Minibinder variants against a Queuovirinae neck protein

The target was the neck protein from unclassified Queuovirinae, possibly a single domain of it.

Target sequence: MAASDAFYEGIIAKIRPVFAKLGTTYNVRSPAQFNEETLASVPGNTRNVVGIVADQQTTRELSSQAWRGMDGGDWVGTKNLILLPDAKPQPKEEVQVDGKWYSLDKLVPIKPADVTVIYILDVSK

Starting binder sequence: SRRRKLRRFKRALRRVRRAQEAGDDDPDFDDLLDAAADHNPDVGDLVEEMKQAFEDGNDIAFNIIALILAILQ

Predicted structure:
Amino acid sequence: MAASDAFYEGIIAKIRPVFAKLGTTYNVRSPAQFNEETLASVPGNTRNVVGIVADQQTTRELSSQAWRGMDGGDWVGTKNLILLPDAKPQPKEEVQVDGKWYSLDKLVPIKPADVTVIYILDVSK
Amino acid sequence: SRRRKLRRFKRALRRVRRAQEAGDDDPDFDDLLDAAADHNPDVGDLVEEMKQAFEDGNDIAFNIIALILAILQ
């Protein structure tokens, strides 16, 4: 583990209380799964995550250079959901924002070393 | 009022970001820390980390922290 990994873990630890106080709880669901032994669909799990929704103007004003130096981070929607790694998002899950379900396979990790600091999801559609 | 303190905090943050973008070597982190204490004392540690990222020349960490601070209400 590089020394920079410990640094970014420290940043996550300092962000966590901010998300706890200022974030909003969002519902996450897994897809239903078919049980071949019972021949019935088993409902997927539902769980809660904390996130923050920010509009494009807020994101663009203060982080225009953050996206240039990061892999896969150039797409920022007009409305974006920001998640911590604590949310443990899985690609097959969906998150509900303002009544709409969005696939987590579209999440963009901001991963400056081997540590993801945040995830960003375009929730503008 | 909370709105006035938020505006002061946002202005202080913008000034620090502009100084970093312009390559100034002494952004006013002291004013930002004061504005944070007034508006939301819980983010003071993040502001200190942003200052450290600036001093280390770590633009990625600086910009990540700046994003988090900017989305505060």
């Amino acid at each position: 583990m590089a020394a920079s990994d410990a640094f970014y873990e420290g940043i996550i630890a300092k962000i966590r209380p901010v998300f706890a106080k200022l974030g909003t709880t969002y519902n996450v669901r897994s897809p239903a799964q078919f049980n071949e032994e019972t021949l019935a669909s088993v409902p997927g799990n539902t769980r809660n995550v904390v996130g923050i929704v920010a509009d494009q103007q807020t994101t663009r004003e203060l982080s225009s250079q953050a996206w240039r130096g990061m892999d896969g981070g150039d797409w920022v929607g007009t409305k974006n959901l920001i998640l911590l790694p604590d949310a443990k998002p899985q690609p097959k899950e969906e998150v509900q924002v303002d009544g709409k379900w969005y696939s987590l396979d579209k999440l963009v990790p901001i991963k400056p070393a081997d540590v993801t600091v945040i995830y960003i999801l375009d929730v503008s559609k | 009022s909370r709105r006035r303190k938020l505006r002061r905090f946002k202005r202080a943050l913008r000034r620090v970001r502009r100084a970093q973008e312009a390559g100034d070597d002494d952004p006013d982190f002291d004013d930002l820390l004061d504005a944070a204490a007034d508006h939301n004392p819980d983010v003071g540690d993040l502001v200190e980390e942003m200052k450290q990222a600036f001093e280390d020349g770590n633009d990625i960490a600086f910009n990540i922290i700046a994003l988090i601070l900017a989305i505060l209400q």

All structures and binding outcomes here are computational predictions, and none was measured.

Variant 1, E21M+D42H, scored about level with the starting design, which remained the running best. Binder E21 had only grazed target S64, and methionine found no lasting contact. In the binder's third helix, D42 had formed a salt bridge with target K21, whereas histidine lay against target P17. That salt bridge therefore seemed dispensable.

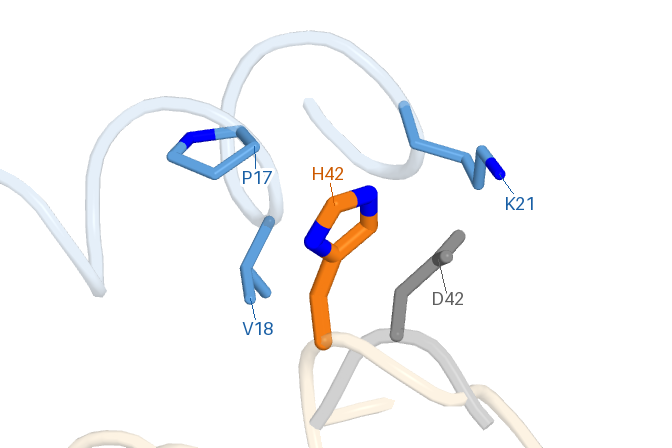
D42H beside target P17, V18 and K21, with the old side chain in gray, the new one in orange and target residues in blue. These views use one predicted model apiece and draw its polar contacts as dashes; a bond that most other predictions lack is treated as absent in the text.

Variant 2, D42N+A66S, left predicted binding essentially unchanged and was not kept. The neutral asparagine gave up the salt bridge and only brushed target V18 and K21, again suggesting that the charge mattered little. Binder A66 had been marginally in contact with target L62, and serine had no steady partner.

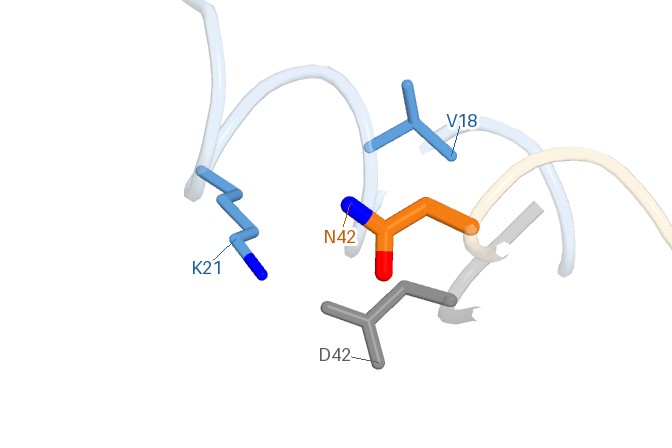
D42N beside target V18 and K21.

Variant 3, L46K+L67A, scored far below the running best. Binder L46 had rested against target K14 and I15, and binder L67, in the fourth helix, against target W67. The variant could not be placed reliably on the target, so its contacts were unknown. Lost hydrophobic packing was a plausible cause, but neither change could be blamed alone.

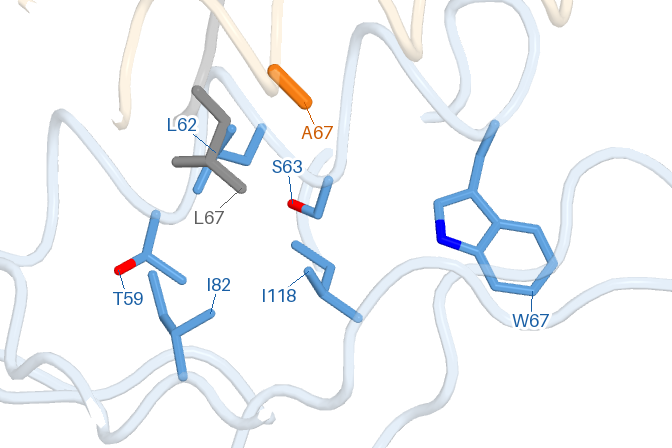
L67A among target T59, L62, W67, I82 and I118.

Variant 4, N58D, was predicted to be harmless but no improvement, and was not carried forward. In the loop before the binder's fourth helix, asparagine had skimmed target F7 and Y8. Aspartate made a hydrogen bond to Y8, and binder N63 gained contact with target W67, without evident benefit.

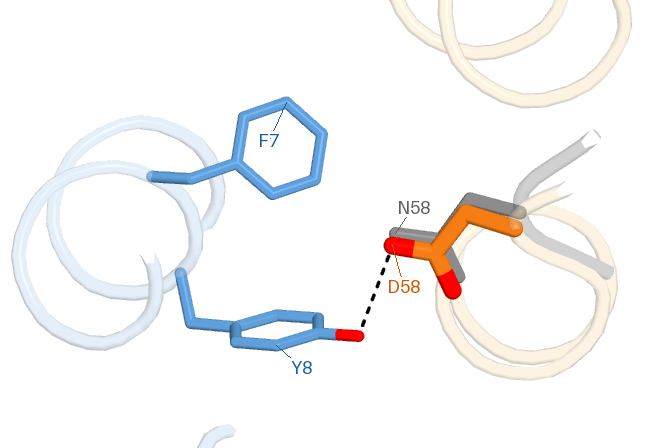
N58D beside target F7 and Y8.

Variant 5, I71N, was predicted to boost binding greatly and became the running best. Near the end of the fourth helix, isoleucine had packed against target I52, A54 and T58. Asparagine kept the A54 contact and formed hydrogen bonds to target T59 and the backbone of target D55. This site apparently offered polar partners that an amide could satisfy and a hydrocarbon could not. Elsewhere, binder E49, I64 and L67 gained contacts with target I11, I118 and I82, respectively, while I64 left target P112.

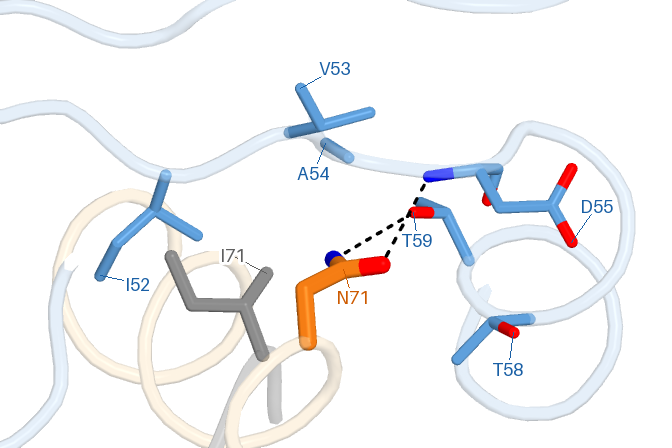
I71N among target I52, A54, D55, T58 and T59.

With variant 6, V43M+I60M, predicted binding was reduced relative to the new running best. Binder M43 settled against target L22, which valine had scarcely reached, and binder M60 met target P112 as isoleucine had. Binder E49 lost contact with target I11, but the contacts offered no clear explanation for the decline.

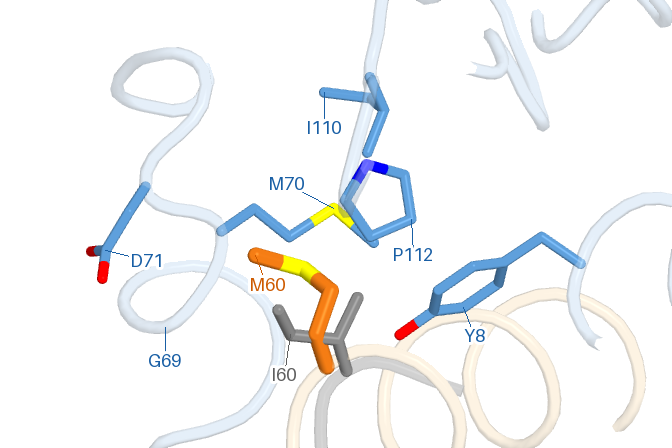
I60M near target Y8, M70, I110 and P112.

Variant 7, L67Q, was predicted to bind far worse. Leucine had packed against target I82, whereas glutamine only grazed target T58, and binder N71 lost its hydrogen bond to the target D55 backbone. A hydrophobic side chain here probably helped seat the helix so that N71 could reach its partners.

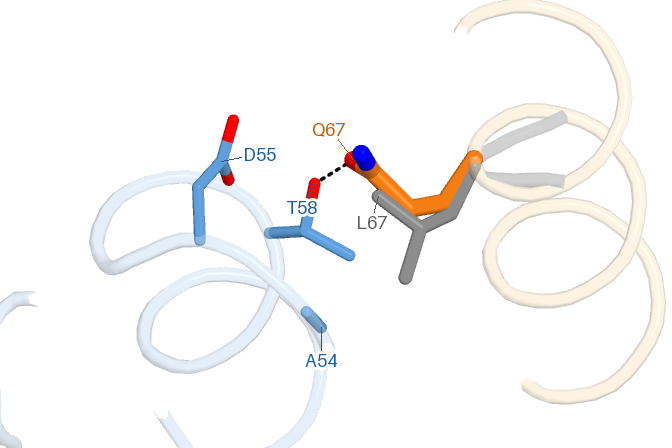
L67Q near target A54, D55 and T58, with the old binder overlaid on the new pose.

Variant 8, L72P, scored far below the running best. Just past the fourth helix, leucine had covered target V18, L22 and I52, and proline held no stable contact. Binder N71 gained packing on target I52 but again lost its bond to the D55 backbone. Besides exposing a hydrophobic patch, proline may have distorted the neighboring backbone.

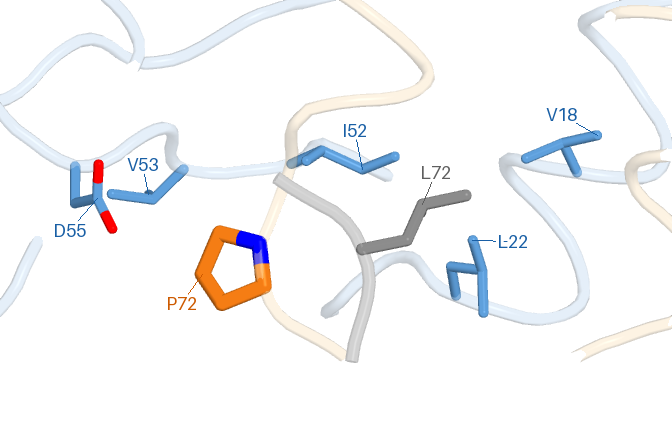
L72P near target V18, L22, I52 and D55.

Variant 9, I60T+I65W, was predicted to diminish binding. Threonine retained the contact with target P112, and tryptophan extended from target I11 to K14 and I15. Binder L46 lost its packing on those same K14 and I15 side chains, and binder E49 left I11. The large ring may have crowded out its neighbors, and new salt bridges elsewhere did not compensate.

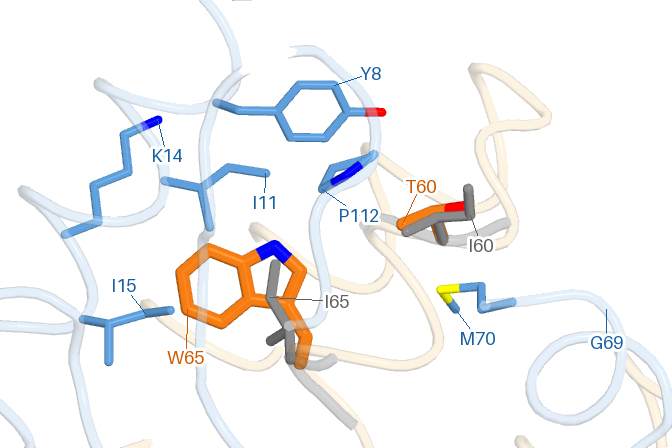
I60T+I65W with target I11, K14, I15 and P112.

Variant 10, E21A+L67R, sharply reduced predicted binding. Alanine removed a hydrogen bond to target S63. Arginine traded leucine's contact with target I82 for a salt bridge to target E61, while binder L46, I64 and I68 lost packing on target I15, I118 and F19, respectively. Taken with L67Q, this suggested that a polar contact could not replace the hydrophobic fit at position 67, although E21A may have contributed.

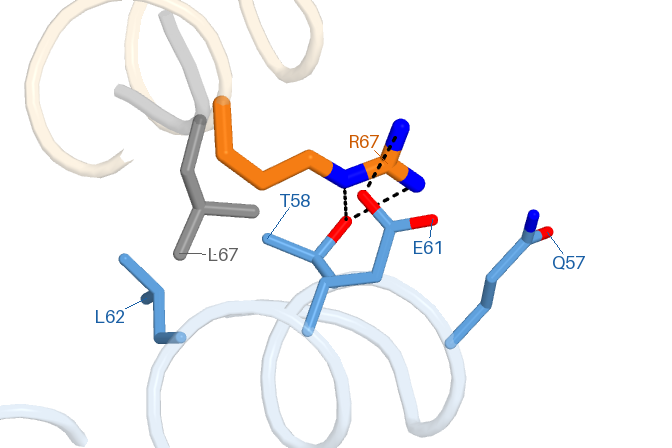
L67R near target T58, E61 and L62, with the old binder overlaid on the new pose.

Variant 11, R17V+N58S, scored above the running best, and both changes were carried forward with I71N. In the binder's first helix, valine lay against target S63 as arginine had. Serine exchanged a hydrogen bond to target Y8 for packing on target F7, and binder E21 gained a hydrogen bond to the target Q65 backbone. The compact valine may have let the first helix sit better against this target loop, but neither change was tested alone.

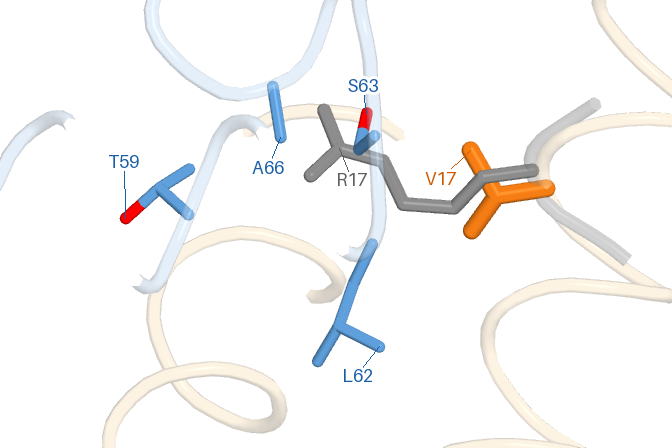
R17V near target T59, L62, S63 and A66.

Variant 12, K10I+A61M, was predicted to be harmful. Binder K10 had leaned on target L62, and isoleucine lost that contact. Binder A61 had faced target F7, while methionine reached target Y8, I11 and V117. Meanwhile binder R14, L46 and E49 lost packing on target L62, K14 and I11, respectively. The added bulk may have disturbed neighboring contacts, though its effect could not be separated from that of K10I.

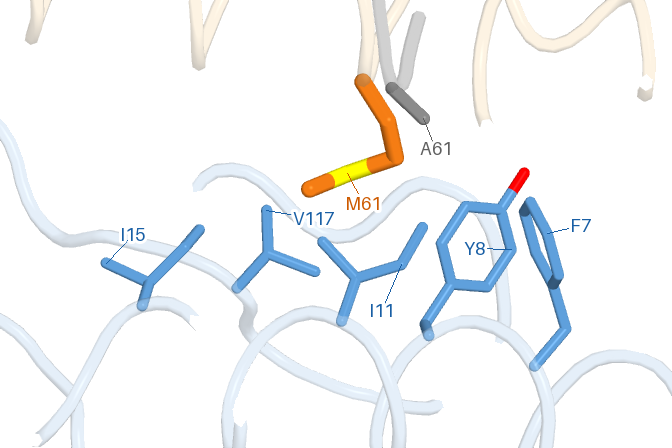
A61M among target F7, Y8, I11 and V117.

Variant 13, L46M+N63T, was predicted to bind much worse. Leucine had spanned target K14, I15 and V18, and methionine retained only V18. Threonine packed more closely on target A66 than asparagine had, but binder E21 lost its packing on target Q65. Reduced coverage of the target helix was a plausible cause, consistent with variant 3, although both variants carried a second change.

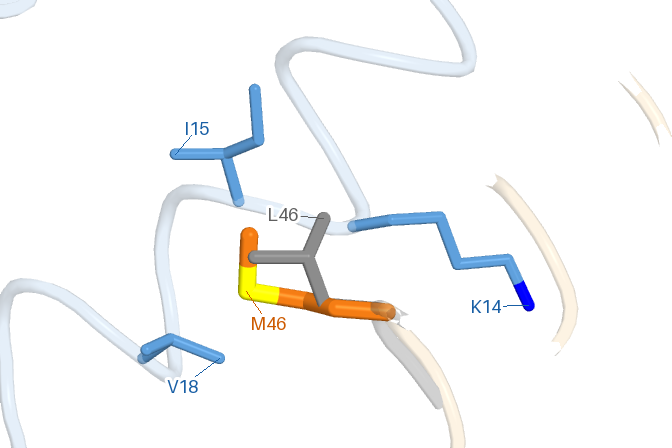
L46M beside target K14, I15 and V18.

Variant 14, Q52E+D56R, improved predicted binding and became the running best. In the third helix, Q52 had lacked a steady partner and D56 had hardly reached target F7. Both new side chains packed on F7, while binder S58 gained a hydrogen bond to target Y8 and binder I64 regained target I110. The methylene groups of glutamate and arginine can cover an aromatic ring, which may explain the pair's benefit.

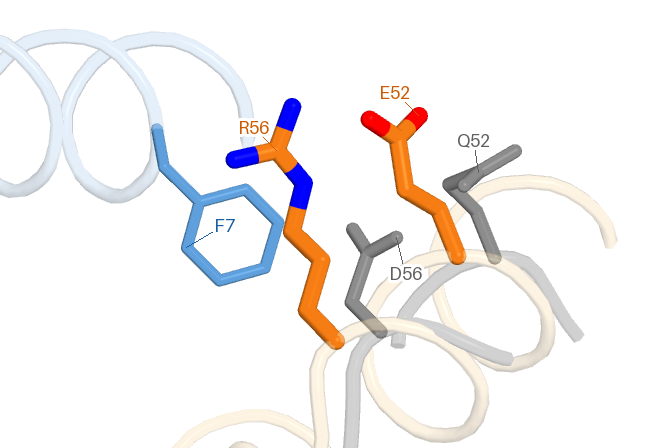
Q52E+D56R beside target F7.

Variant 15, N63D, scored about the same as the running best and was not kept. Asparagine had rested on target A66, whereas aspartate made only a glancing contact with target M70. The A66 contact appeared to contribute little.

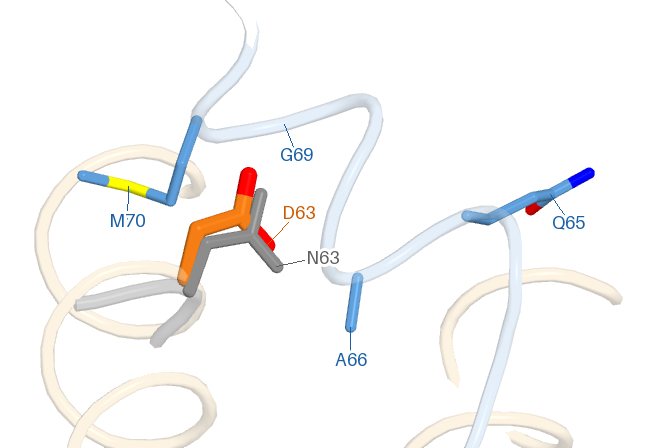
N63D near target Q65, A66 and M70.

With variant 16, N40G+I64L, predicted binding was about unchanged, and the running best stood. Glycine removed a binder loop contact with target L22. Leucine preserved isoleucine's packing on target V117 and I118 and exchanged target I110 for M70. This hydrophobic patch seemed to accept either isomer, with some rearrangement of other contacts.

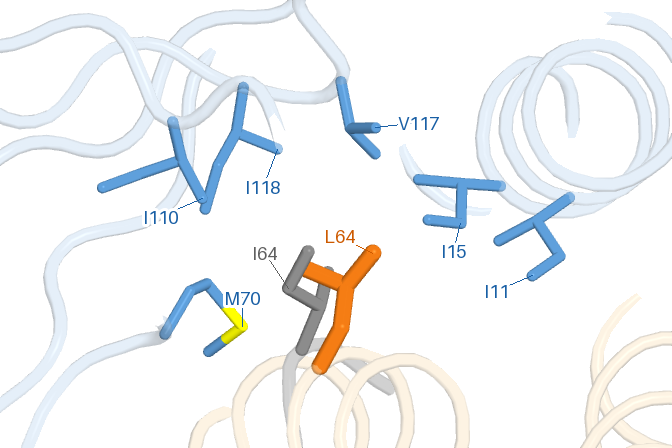
I64L among target M70, I110, V117 and I118.

Variant 17, H39F+S58N, was predicted to be helpful and became the running best. In the binder's second helix, histidine had made no lasting contact, while phenylalanine packed on target L22 in place of binder N40. Restoring N58 kept the hydrogen bond to target Y8 but gave up packing on F7, and binder E21 gained hydrogen bonds to target S64. Hydrophobic cover for L22 was a reasonable explanation, though H39F was not tested separately.

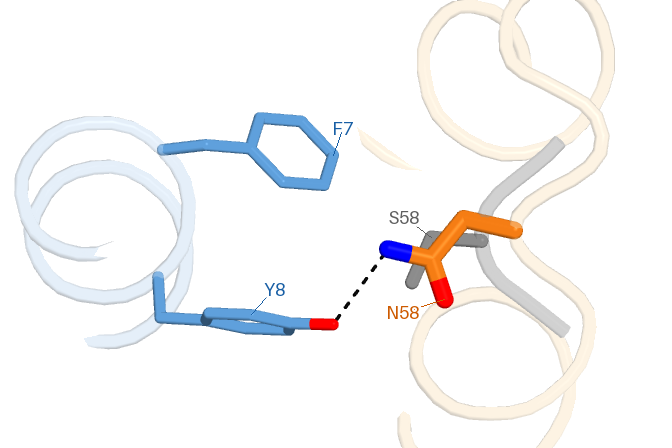
S58N beside target F7 and Y8.

Variant 18, I65Y+I68F, scored far below the running best. Tyrosine kept the contact with target I11, and phenylalanine added target V18 to the I15, F19 and I52 contacts of binder I68. However, the binder shifted on the target, and its first helix lost contacts with target S63 and the E61 backbone. The aromatic pair was probably too bulky for a surface that the isoleucines already fitted.

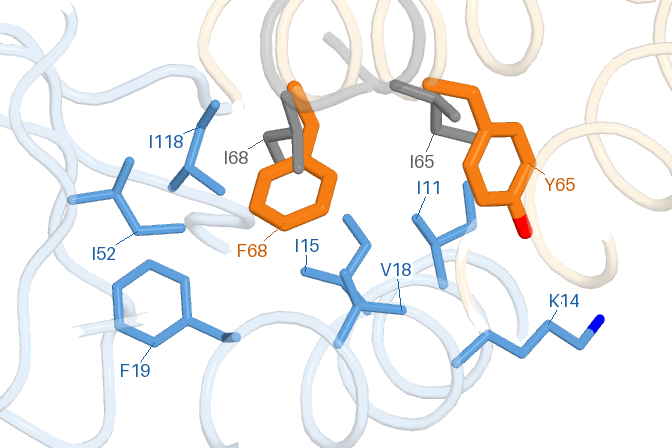
I65Y+I68F among target I11, I15, V18, F19 and I52.

Variant 19, L13K+N71Y, was predicted to diminish binding greatly. Lysine replaced packing on target L62 with a salt bridge to target E61. Tyrosine spread across target I52, A54, T58, T59, N80 and I82 and hydrogen-bonded to N80, but lost asparagine's bonds to D55 and T59. Binder V17 also came away from target L62 and S63. Broader contact apparently could not substitute for the small amide's fit, although L13K may have shared the blame.

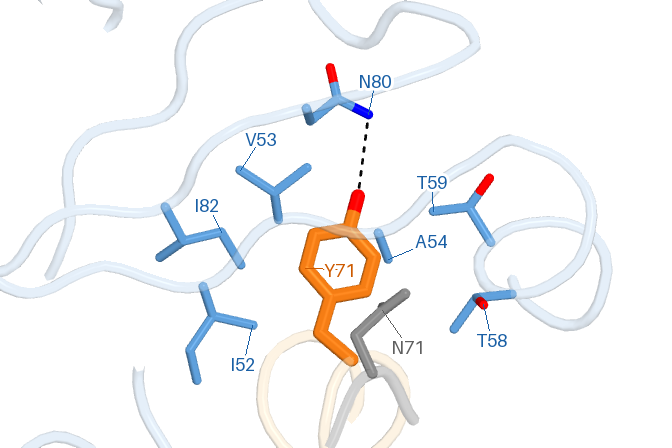
N71Y among target I52, A54, T58, T59, N80 and I82.

The best design overall was variant 17, which carried R17V+H39F+Q52E+D56R+I71N relative to the start, position 58 having returned to asparagine. It was predicted to bind far better than the starting design, and its interface was modelled with confidence.

Final binder sequence: SRRRKLRRFKRALRRVVRAQEAGDDDPDFDDLLDAAADFNPDVGDLVEEMKEAFERGNDIAFNIIALILANLQ

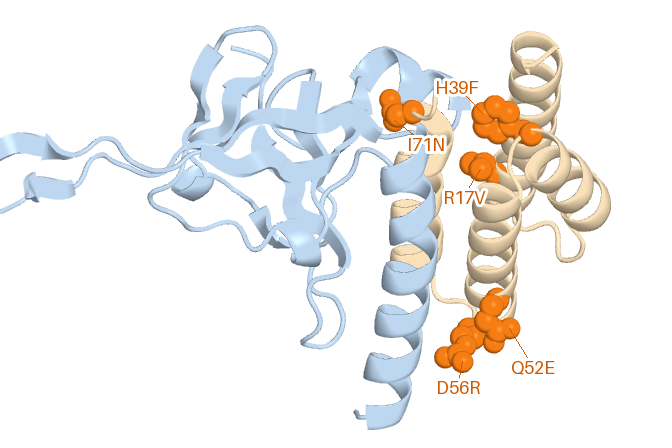
The whole final complex, with the target in pale blue, the binder in pale orange and side chains that differ from the start as orange spheres.

The predictions favored an aliphatic binder face with a well-placed polar residue near its end. Binder L67 sat against target A54, T59, W67 and I82, I68 against target I15, F19 and I52, and L72 against target V18 and L22. Binder L46 covered target K14, I15 and V18, and either isoleucine or leucine at position 64 suited target V117 and I118. The clearest single gain came from asparagine at position 71, hydrogen-bonded to target T59 and the D55 backbone. Around this core, the favored designs placed binder V17 by target L62 and S63, F39 on target L22, and E52 and R56 on target F7, each introduced as part of a pair. Binder positions 42, 58 and 63 tolerated swaps between aspartate and asparagine.

The predictions disfavored polar or charged replacements for binder L67 and proline at position 72. On the evidence of paired changes, they also disfavored replacing L46 or I60 and adding bulk at positions 61, 65, 68 or 71. Extra contacts and salt bridges did not rescue variants that disturbed the core packing or the hydrogen bonds of N71.